An arginine on a strand of the target, a DUF2478 domain-containing protein from Ignavibacteriota, sits at the edge of a largely hydrophobic patch. A 67-residue minibinder reaches that arginine with a loop and lays its third helix across the patch.

Target: MNKIKIVTGKIKTGKTTRLMRWATSQKNIDGIFQPVIDDKRFVYHIGSRTLKPLETSETENVTSIGKYNFSNQTFAWSQKILSDYAAKNLDWIIVDEIGPLELQGKGLEPVISKLLSERENIHSKILCVVRDSILEKFIEHYGLQNDYEIFELKE

Starting binder: MVENITDEELEEIMEEISSSNLSDEEKKEKYQKLFAELEDDSGISKKVFLKLLWKFLSAEEKYKKEQ

The two are predicted to dock like this:
Amino acid sequence: MNKIKIVTGKIKTGKTTRLMRWATSQKNIDGIFQPVIDDKRFVYHIGSRTLKPLETSETENVTSIGKYNFSNQTFAWSQKILSDYAAKNLDWIIVDEIGPLELQGKGLEPVISKLLSERENIHSKILCVVRDSILEKFIEHYGLQNDYEIFELKE
Amino acid sequence: MVENITDEELEEIMEEISSSNLSDEEKKEKYQKLFAELEDDSGISKKVFLKLLWKFLSAEEKYKKEQ
Repeated sequence: MNKIKIVTGKIKTGKTTRLMRWATSQKNIDGIFQPVIDDKRFVYHIGSRTLKPLETSETENVTSIGKYNFSNQTFAWSQKILSDYAAKNLDWIIVDEIGPLELQGKGLEPVISKLLSERENIHSKILCVVRDSILEKFIEHYGLQNDYEIFELKE
Repeated sequence: MVENITDEELEEIMEEISSSNLSDEEKKEKYQKLFAELEDDSGISKKVFLKLLWKFLSAEEKYKKEQ
């Protein structure tokens, strides 16, 4: 059974909401989501029931993508959360979303690389949300050829 | 004010909102208010709290589709 599960699809297809619905029925699950609320991106951590803004109007201590600024403080918080999971006995670890920033070594990196590299040494399945436009690059970047499964969410 | 609401009581409230004749915008607002009132010091499990967030986001998605 492959440890890496990938939820993929196009932008704004409701992937995060459908994954949240699925997650409400799972035991021993933790991780992060990136919901969009009132057109702004947040990070939600299941275990602490904490929601923090990722998008910000601040111009300092940010990572910029086009017209958007993302809080480095929120990224650091998210990285600390994920860094603890290899030592926990979780059935599922949710990482929503891994995107172009992470492929450039930014955003949630280096924690994603470390977590995925340890996949054979942990009990947990790791469920990654990845846009279809970068799926092939994601697989190549993390060396997951023939070591992943596409995870289908019901409507 | 939160008064030691239980998981079961919150799920009942969410079901009342979900099954109501309120508009999707009104449902979104009610879920959002519950989320804000319960953020700290609640005894609500992470599973039920995630369900509240899911309900809130689902209502927002429906409202946006109607615009």

Every structure and binding outcome here comes from prediction, and nothing has been measured. Each step mutates the parent, the best binder so far, and is compared with it.

Does Phe49 to Met with Leu50 to Val raise, lower or preserve predicted binding?

Prediction: Lowers it. Both lie in the third helix. Met49 still rests against target Arg49, but Val50 keeps only target Met20, Phe33 and Ile46, losing Ala23, Thr24 and Tyr44. The shorter side chain may underfill the patch, though either mutation could contribute. The parent stays.

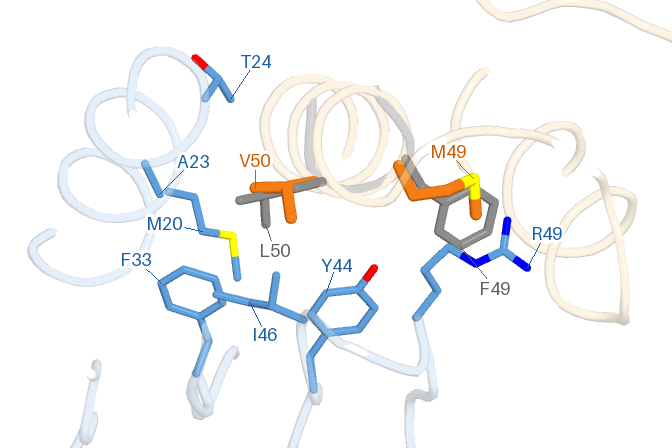
Phe49 to Met and Leu50 to Val near target Met20, Phe33, Tyr44 and Arg49, with old side chains gray, new ones orange and target residues blue. Only one of the repeated predictions is pictured each time, with dashes for its possible hydrogen bonds; the discussion ignores those that don't recur across predictions.

True or false: with Gln32 to Val and Leu50 to Arg, is the variant predicted to bind less tightly than the parent?

Prediction: True, far less tightly. No reliable complex emerges. Gln32, in the second helix, only grazes target Asp38, so the likelier problem is a charge in Leu50's hydrophobic seat. Both are dropped.

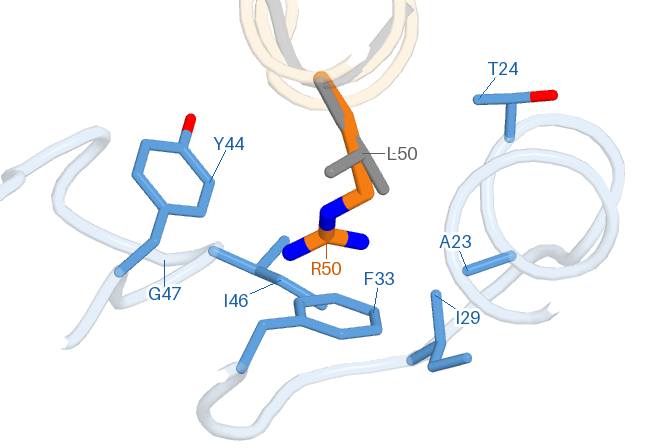
Leu50 to Arg, overlaid on the parent's pose, near target Phe33, Tyr44 and Ile46.

Up, down or flat: predicted binding after Glu60 to Pro?

Prediction: Sharply down. Glu60 hydrogen-bonds to the backbone of target Asp38, and the variant has no dependable pose. Proline cannot supply that side-chain bond and probably distorts the third helix. Glu60 stays.

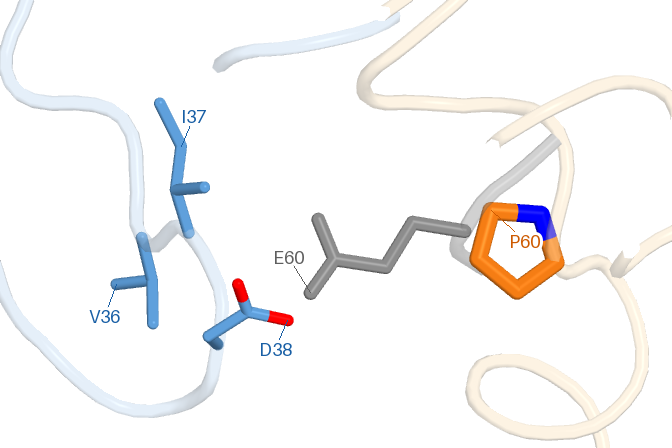
Glu60 to Pro, overlaid on the parent's pose, near target Val36, Ile37 and Asp38.

Relative to the parent, would Ile44 to Met with Ser45 to Asn be expected to raise or lower binding?

Prediction: Lower it greatly. The binder's placement becomes uncertain. In the parent's loop, Ile44 bonds to target Arg49 through the backbone and Ser45 just brushes it. Methionine could make the same bond, so the contacts leave this unexplained. Neither is kept.

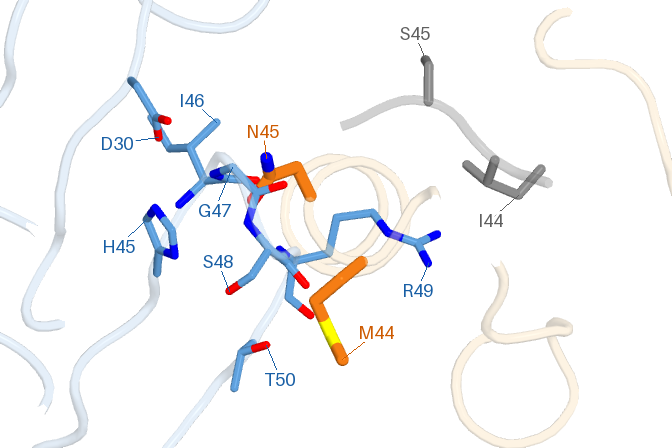
Ile44 to Met and Ser45 to Asn, overlaid on the parent's pose, near target Ser48 and Arg49.

Could Trp54 to Asp with Lys64 to Tyr cost the binder some of its modelled grip?

Prediction: Yes, much of it. No convincing pose remains. The third helix gives up both a broad ring against target Thr17 and Arg21 and the charge that pairs with target Asp39. Either loss might matter, and the parent stands.

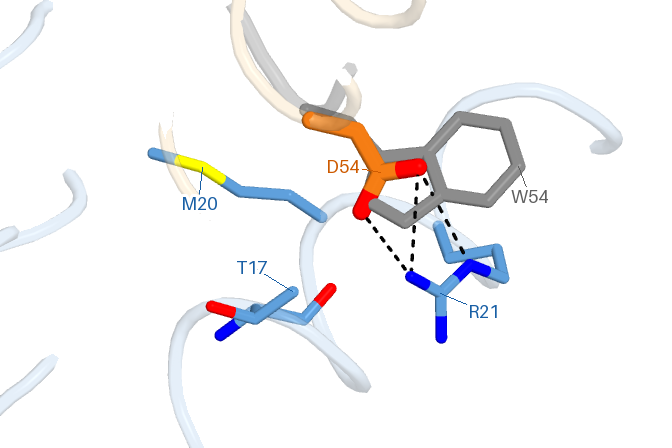
Trp54 to Asp near target Thr17, Met20 and Arg21.

Does Leu50 to Ile with Lys64 to Met do anything to predicted binding?

Prediction: Yes, it weakens it severely. The complex is again unresolved. Isoleucine branches closer to the backbone and may fit the patch poorly, while methionine cannot form the salt bridge with target Asp39. Both are discarded.

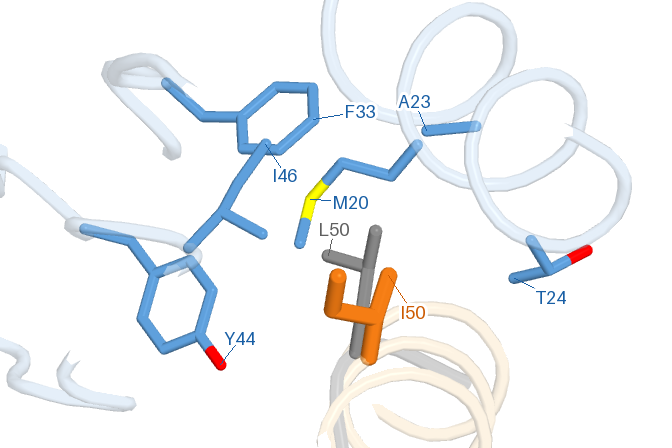
Leu50 to Ile near target Met20, Phe33, Tyr44 and Ile46.

Does Ser42 to Trp with Ile44 to Glu raise, lower or preserve predicted binding?

Prediction: Lowers it steeply. Both loop positions hydrogen-bond to target Arg49 in the parent, and the variant finds no trustworthy pose. Replacing a small hydroxyl with a bulky ring, or a hydrophobic group with a charge, may unsettle the loop. The parent stays.

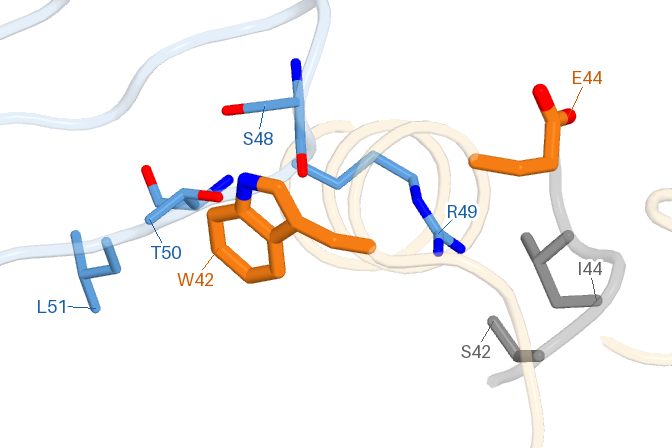
Ser42 to Trp and Ile44 to Glu, overlaid on the parent's pose, near target Arg49 and Leu51.

True or false: with Gln32 to Lys and Glu60 to Gln, is the variant predicted to bind less tightly than the parent?

Prediction: False; it binds more tightly. Lys32 turns a glancing contact into a salt bridge with target Asp38. Gln60 removes a negative charge beside that aspartate and bonds to the backbone of both target Val36 and Asp38. Each change plausibly suits this acidic loop, and the pair enters the parent.

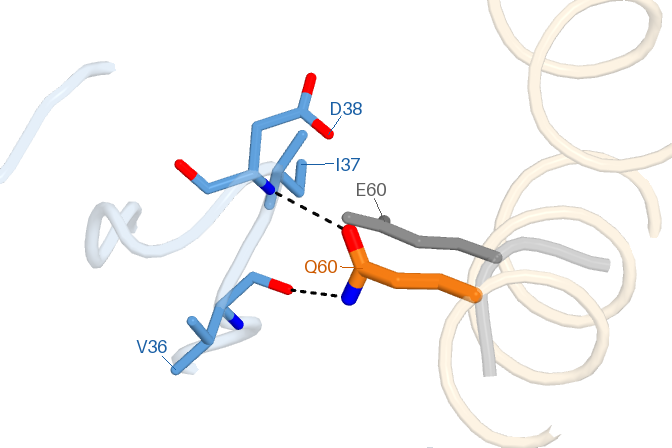
Glu60 to Gln near target Val36, Ile37 and Asp38.

Up, down or flat: predicted binding after Leu50 to Val with Glu61 to Asp?

Prediction: Far down. Val50 touches target Met20 and Ile46 but misses Ala23, Thr24 and Tyr44. Asp61, further along the helix, keeps the hydrogen bond to target Thr17 but no longer packs against it. Both seem too short, and neither is retained.

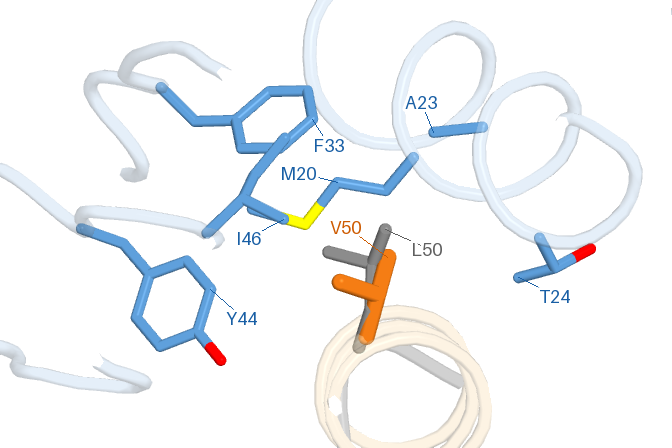
Leu50 to Val near target Met20, Ala23, Thr24 and Tyr44.

Relative to the parent, would Glu61 to Ile be expected to raise or lower binding?

Prediction: Lower it, most likely. Isoleucine preserves the packing on target Thr17 but loses the hydrogen bond, suggesting that the threonine's hydroxyl needs a polar partner. Glu61 stays.

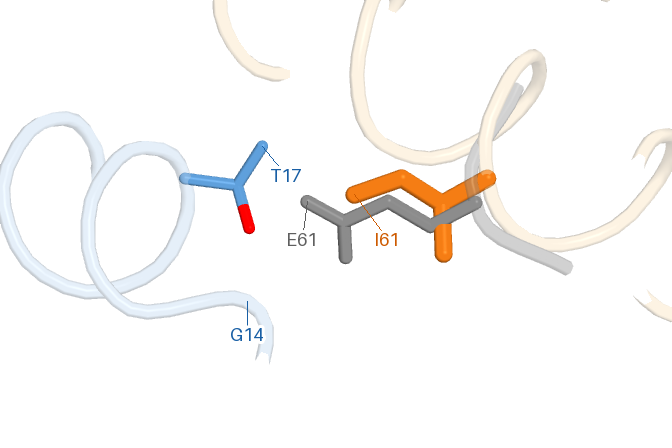
Glu61 to Ile near target Gly14 and Thr17.

Could Ile44 to Glu with Leu50 to Val cost the binder some of its modelled grip?

Prediction: Yes, the grip loosens drastically. No clear pose survives. The pair alters the loop beside target Arg49 and shrinks a central hydrophobic residue, and their effects cannot be separated. The parent is unchanged.

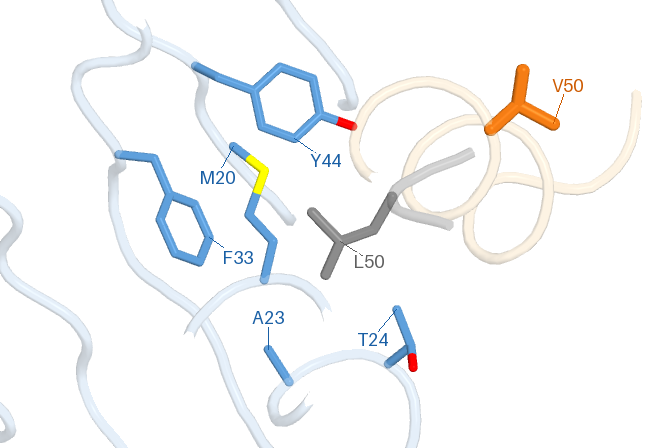
Leu50 to Val, overlaid on the parent's pose, near target Met20, Phe33 and Tyr44.

Does Ala36 to Glu with Ile44 to Glu do anything to predicted binding?

Prediction: Yes, it weakens it greatly. The pose is undetermined. Ala36, in the second helix, has no lasting target contact, so suspicion falls on Glu44, despite the positive target Arg49 nearby. Isoleucine may help shape the loop, although no step changes it alone. Both are dropped.

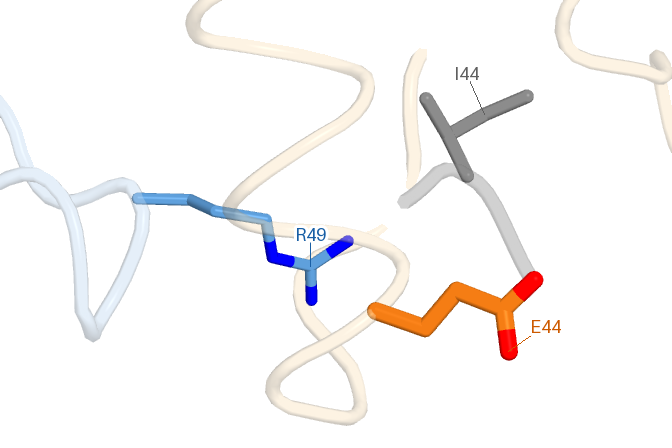
Ile44 to Glu, overlaid on the parent's pose, beside target Arg49.

Does Val2 to Leu with Lys46 to Asn raise, lower or preserve predicted binding?

Prediction: Raises it. Position 2 makes no regular target contact either way. Asn46, at the start of the third helix, keeps lysine's contacts with target Ile46 and Arg49, adds Gly47 and hydrogen-bonds to Arg49. Removing a long, positive side chain beside arginine may help. Both join the parent.

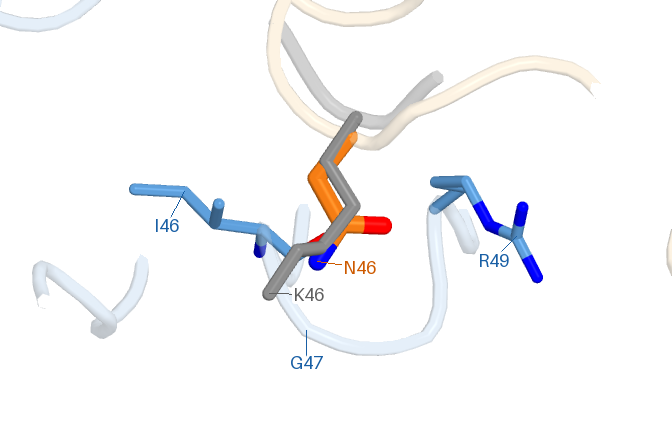
Lys46 to Asn near target Ile46, Gly47 and Arg49.

True or false: with Trp54 to Gln and Glu61 to Asn, is the variant predicted to bind less tightly than the parent?

Prediction: True, by a wide margin. Gln54 still meets target Thr17 and Arg21 and adds Met20, but offers less surface than tryptophan. Asn61 scarcely reaches Thr17, and binder Leu57 loses contact with it too. Weaker anchoring there is a plausible cause. The parent stays.

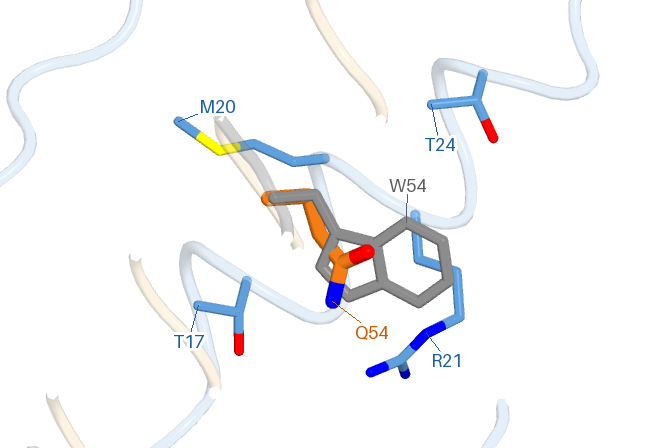
Trp54 to Gln near target Thr17, Met20 and Arg21.

Up, down or flat: predicted binding after Phe49 to Tyr with Leu53 to Glu?

Prediction: Steeply down. Tyr49 adds contact with target Tyr44, but Glu53, a helical turn away, loses target Met20, and binder Leu50 loses target Phe33. A charge in the hydrophobic patch is the likelier cause. Neither is kept.

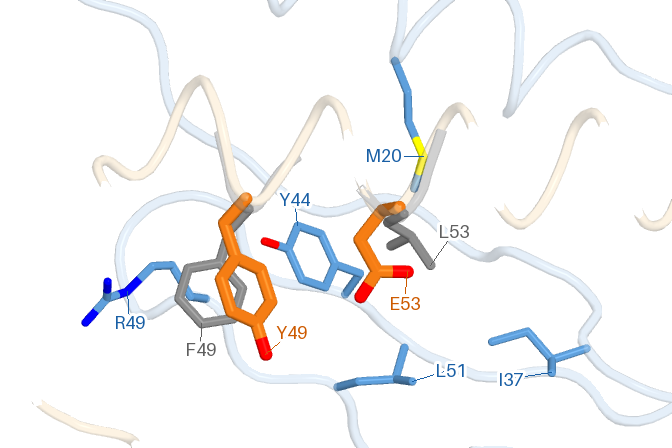
Phe49 to Tyr and Leu53 to Glu near target Met20, Tyr44 and Arg49.

Relative to the parent, would Asn46 to Gly be expected to raise or lower binding?

Prediction: Raise it, most likely. Asparagine's contacts with target Ile46, Gly47 and Arg49 give way to a backbone hydrogen bond to target Tyr44. Binder Glu39 and Ser42 gain bonds to target Arg49, and binder Phe35 reaches target Ile37. Removing the side chain may let the binder settle closer. Gly46 enters the parent.

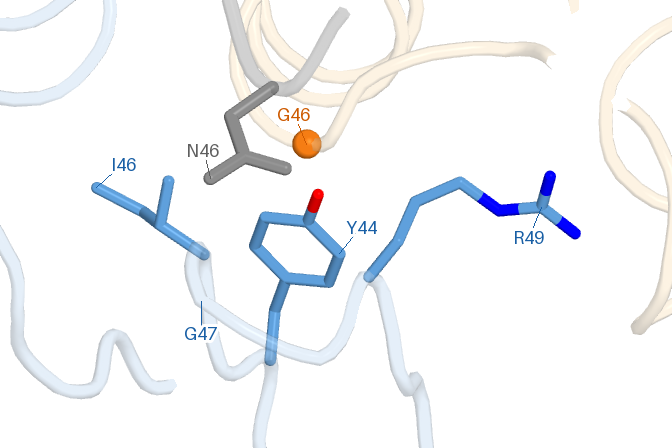
Asn46 to Gly near target Tyr44, Ile46, Gly47 and Arg49.

Could Lys32 to Asn with Gln60 to Lys cost the binder some of its modelled grip?

Prediction: Yes, a great deal. Lys60 forms a salt bridge with target Asp38, but binder positions 28 and 32 lose theirs, and Gln60's bonds to the target backbone vanish. One new ion pair apparently cannot replace that network. The parent stands.

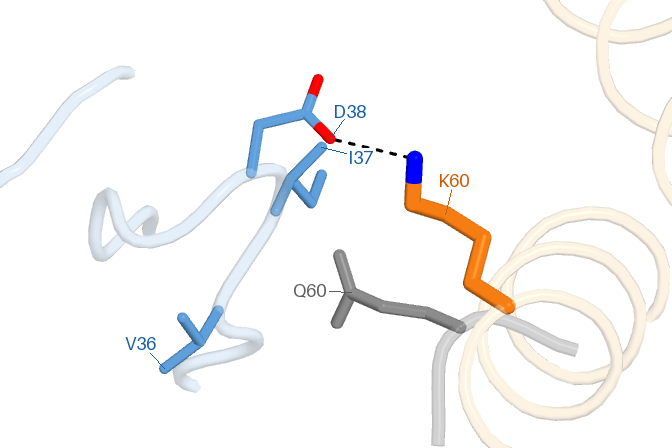
Gln60 to Lys near target Val36, Ile37 and Asp38.

Does Phe49 to Leu do anything to predicted binding?

Prediction: Yes, it weakens it. Leucine stays against target Arg49 but loses target Tyr44, and binder Glu39's bond to Arg49 also goes. An aromatic ring seems to span the two target residues better. Phe49 stays.

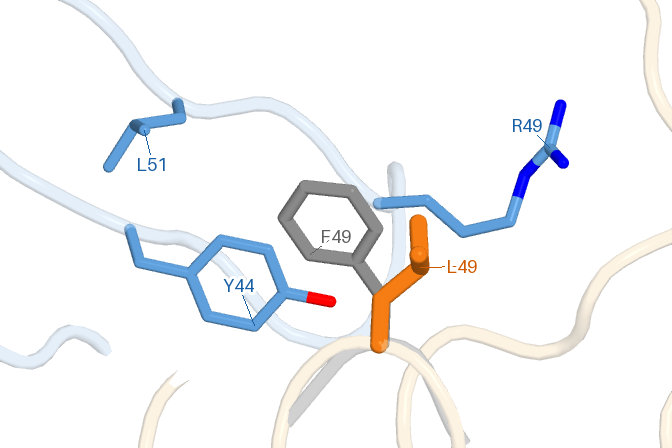
Phe49 to Leu near target Tyr44, Arg49 and Leu51.

Does Leu53 to Phe with Glu61 to Asp raise, lower or preserve predicted binding?

Prediction: Lowers it heavily. Phe53 adds target Pro35 and Ile37 to leucine's contacts, but binder Phe35 loses Ile37, and Asp61 bonds to target Thr17 without packing on it. Crowding, shortened reach or both may outweigh the gains. Both are dropped.

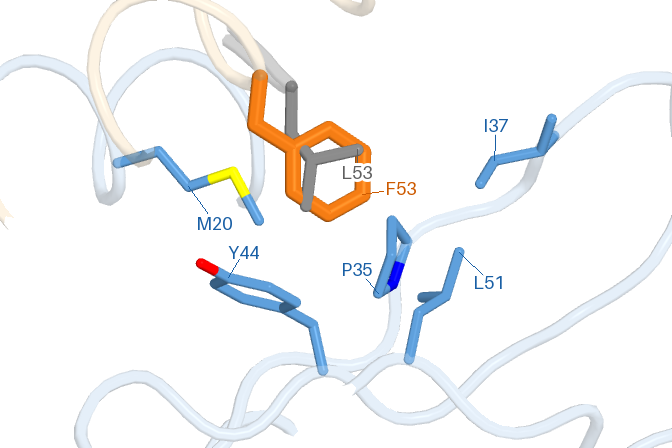
Leu53 to Phe near target Met20, Pro35, Ile37, Tyr44 and Leu51.

The best design carries Val2 to Leu, Gln32 to Lys, Lys46 to Gly and Glu60 to Gln. Its interface is confidently modelled, and it is predicted to bind far better than the starting binder.

Final binder: MLENITDEELEEIMEEISSSNLSDEEKKEKYKKLFAELEDDSGISGKVFLKLLWKFLSAQEKYKKEQ

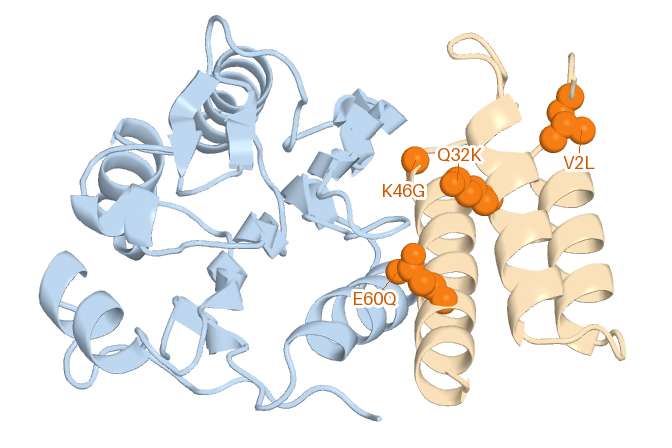
The final complex, with the target pale blue, the binder pale orange and side chains that differ from the start as orange spheres.

For this target, the predictions favor a helix presenting Leu50, Leu53 and Leu57 to the patch around target Met20, flanked by aromatic Phe49 and Trp54. Glu61 offers both reach and a hydrogen bond to target Thr17. At the target's acidic loop, they favor lysines at binder positions 28, 32 and 64, with neutral Gln60 bonding to the backbone. Near target Arg49, they favor Gly46 and a loop that retains Ser42 and Ile44.

They disfavor proline at binder position 60, charged residues at 44, 50 or 53, valine or isoleucine at 50, and shorter or nonpolar replacements at 61. Many of these preferences rest on paired mutations, so the firmest are those tested alone: glycine over asparagine at 46, phenylalanine over leucine at 49, glutamate over isoleucine at 61, and no proline at 60.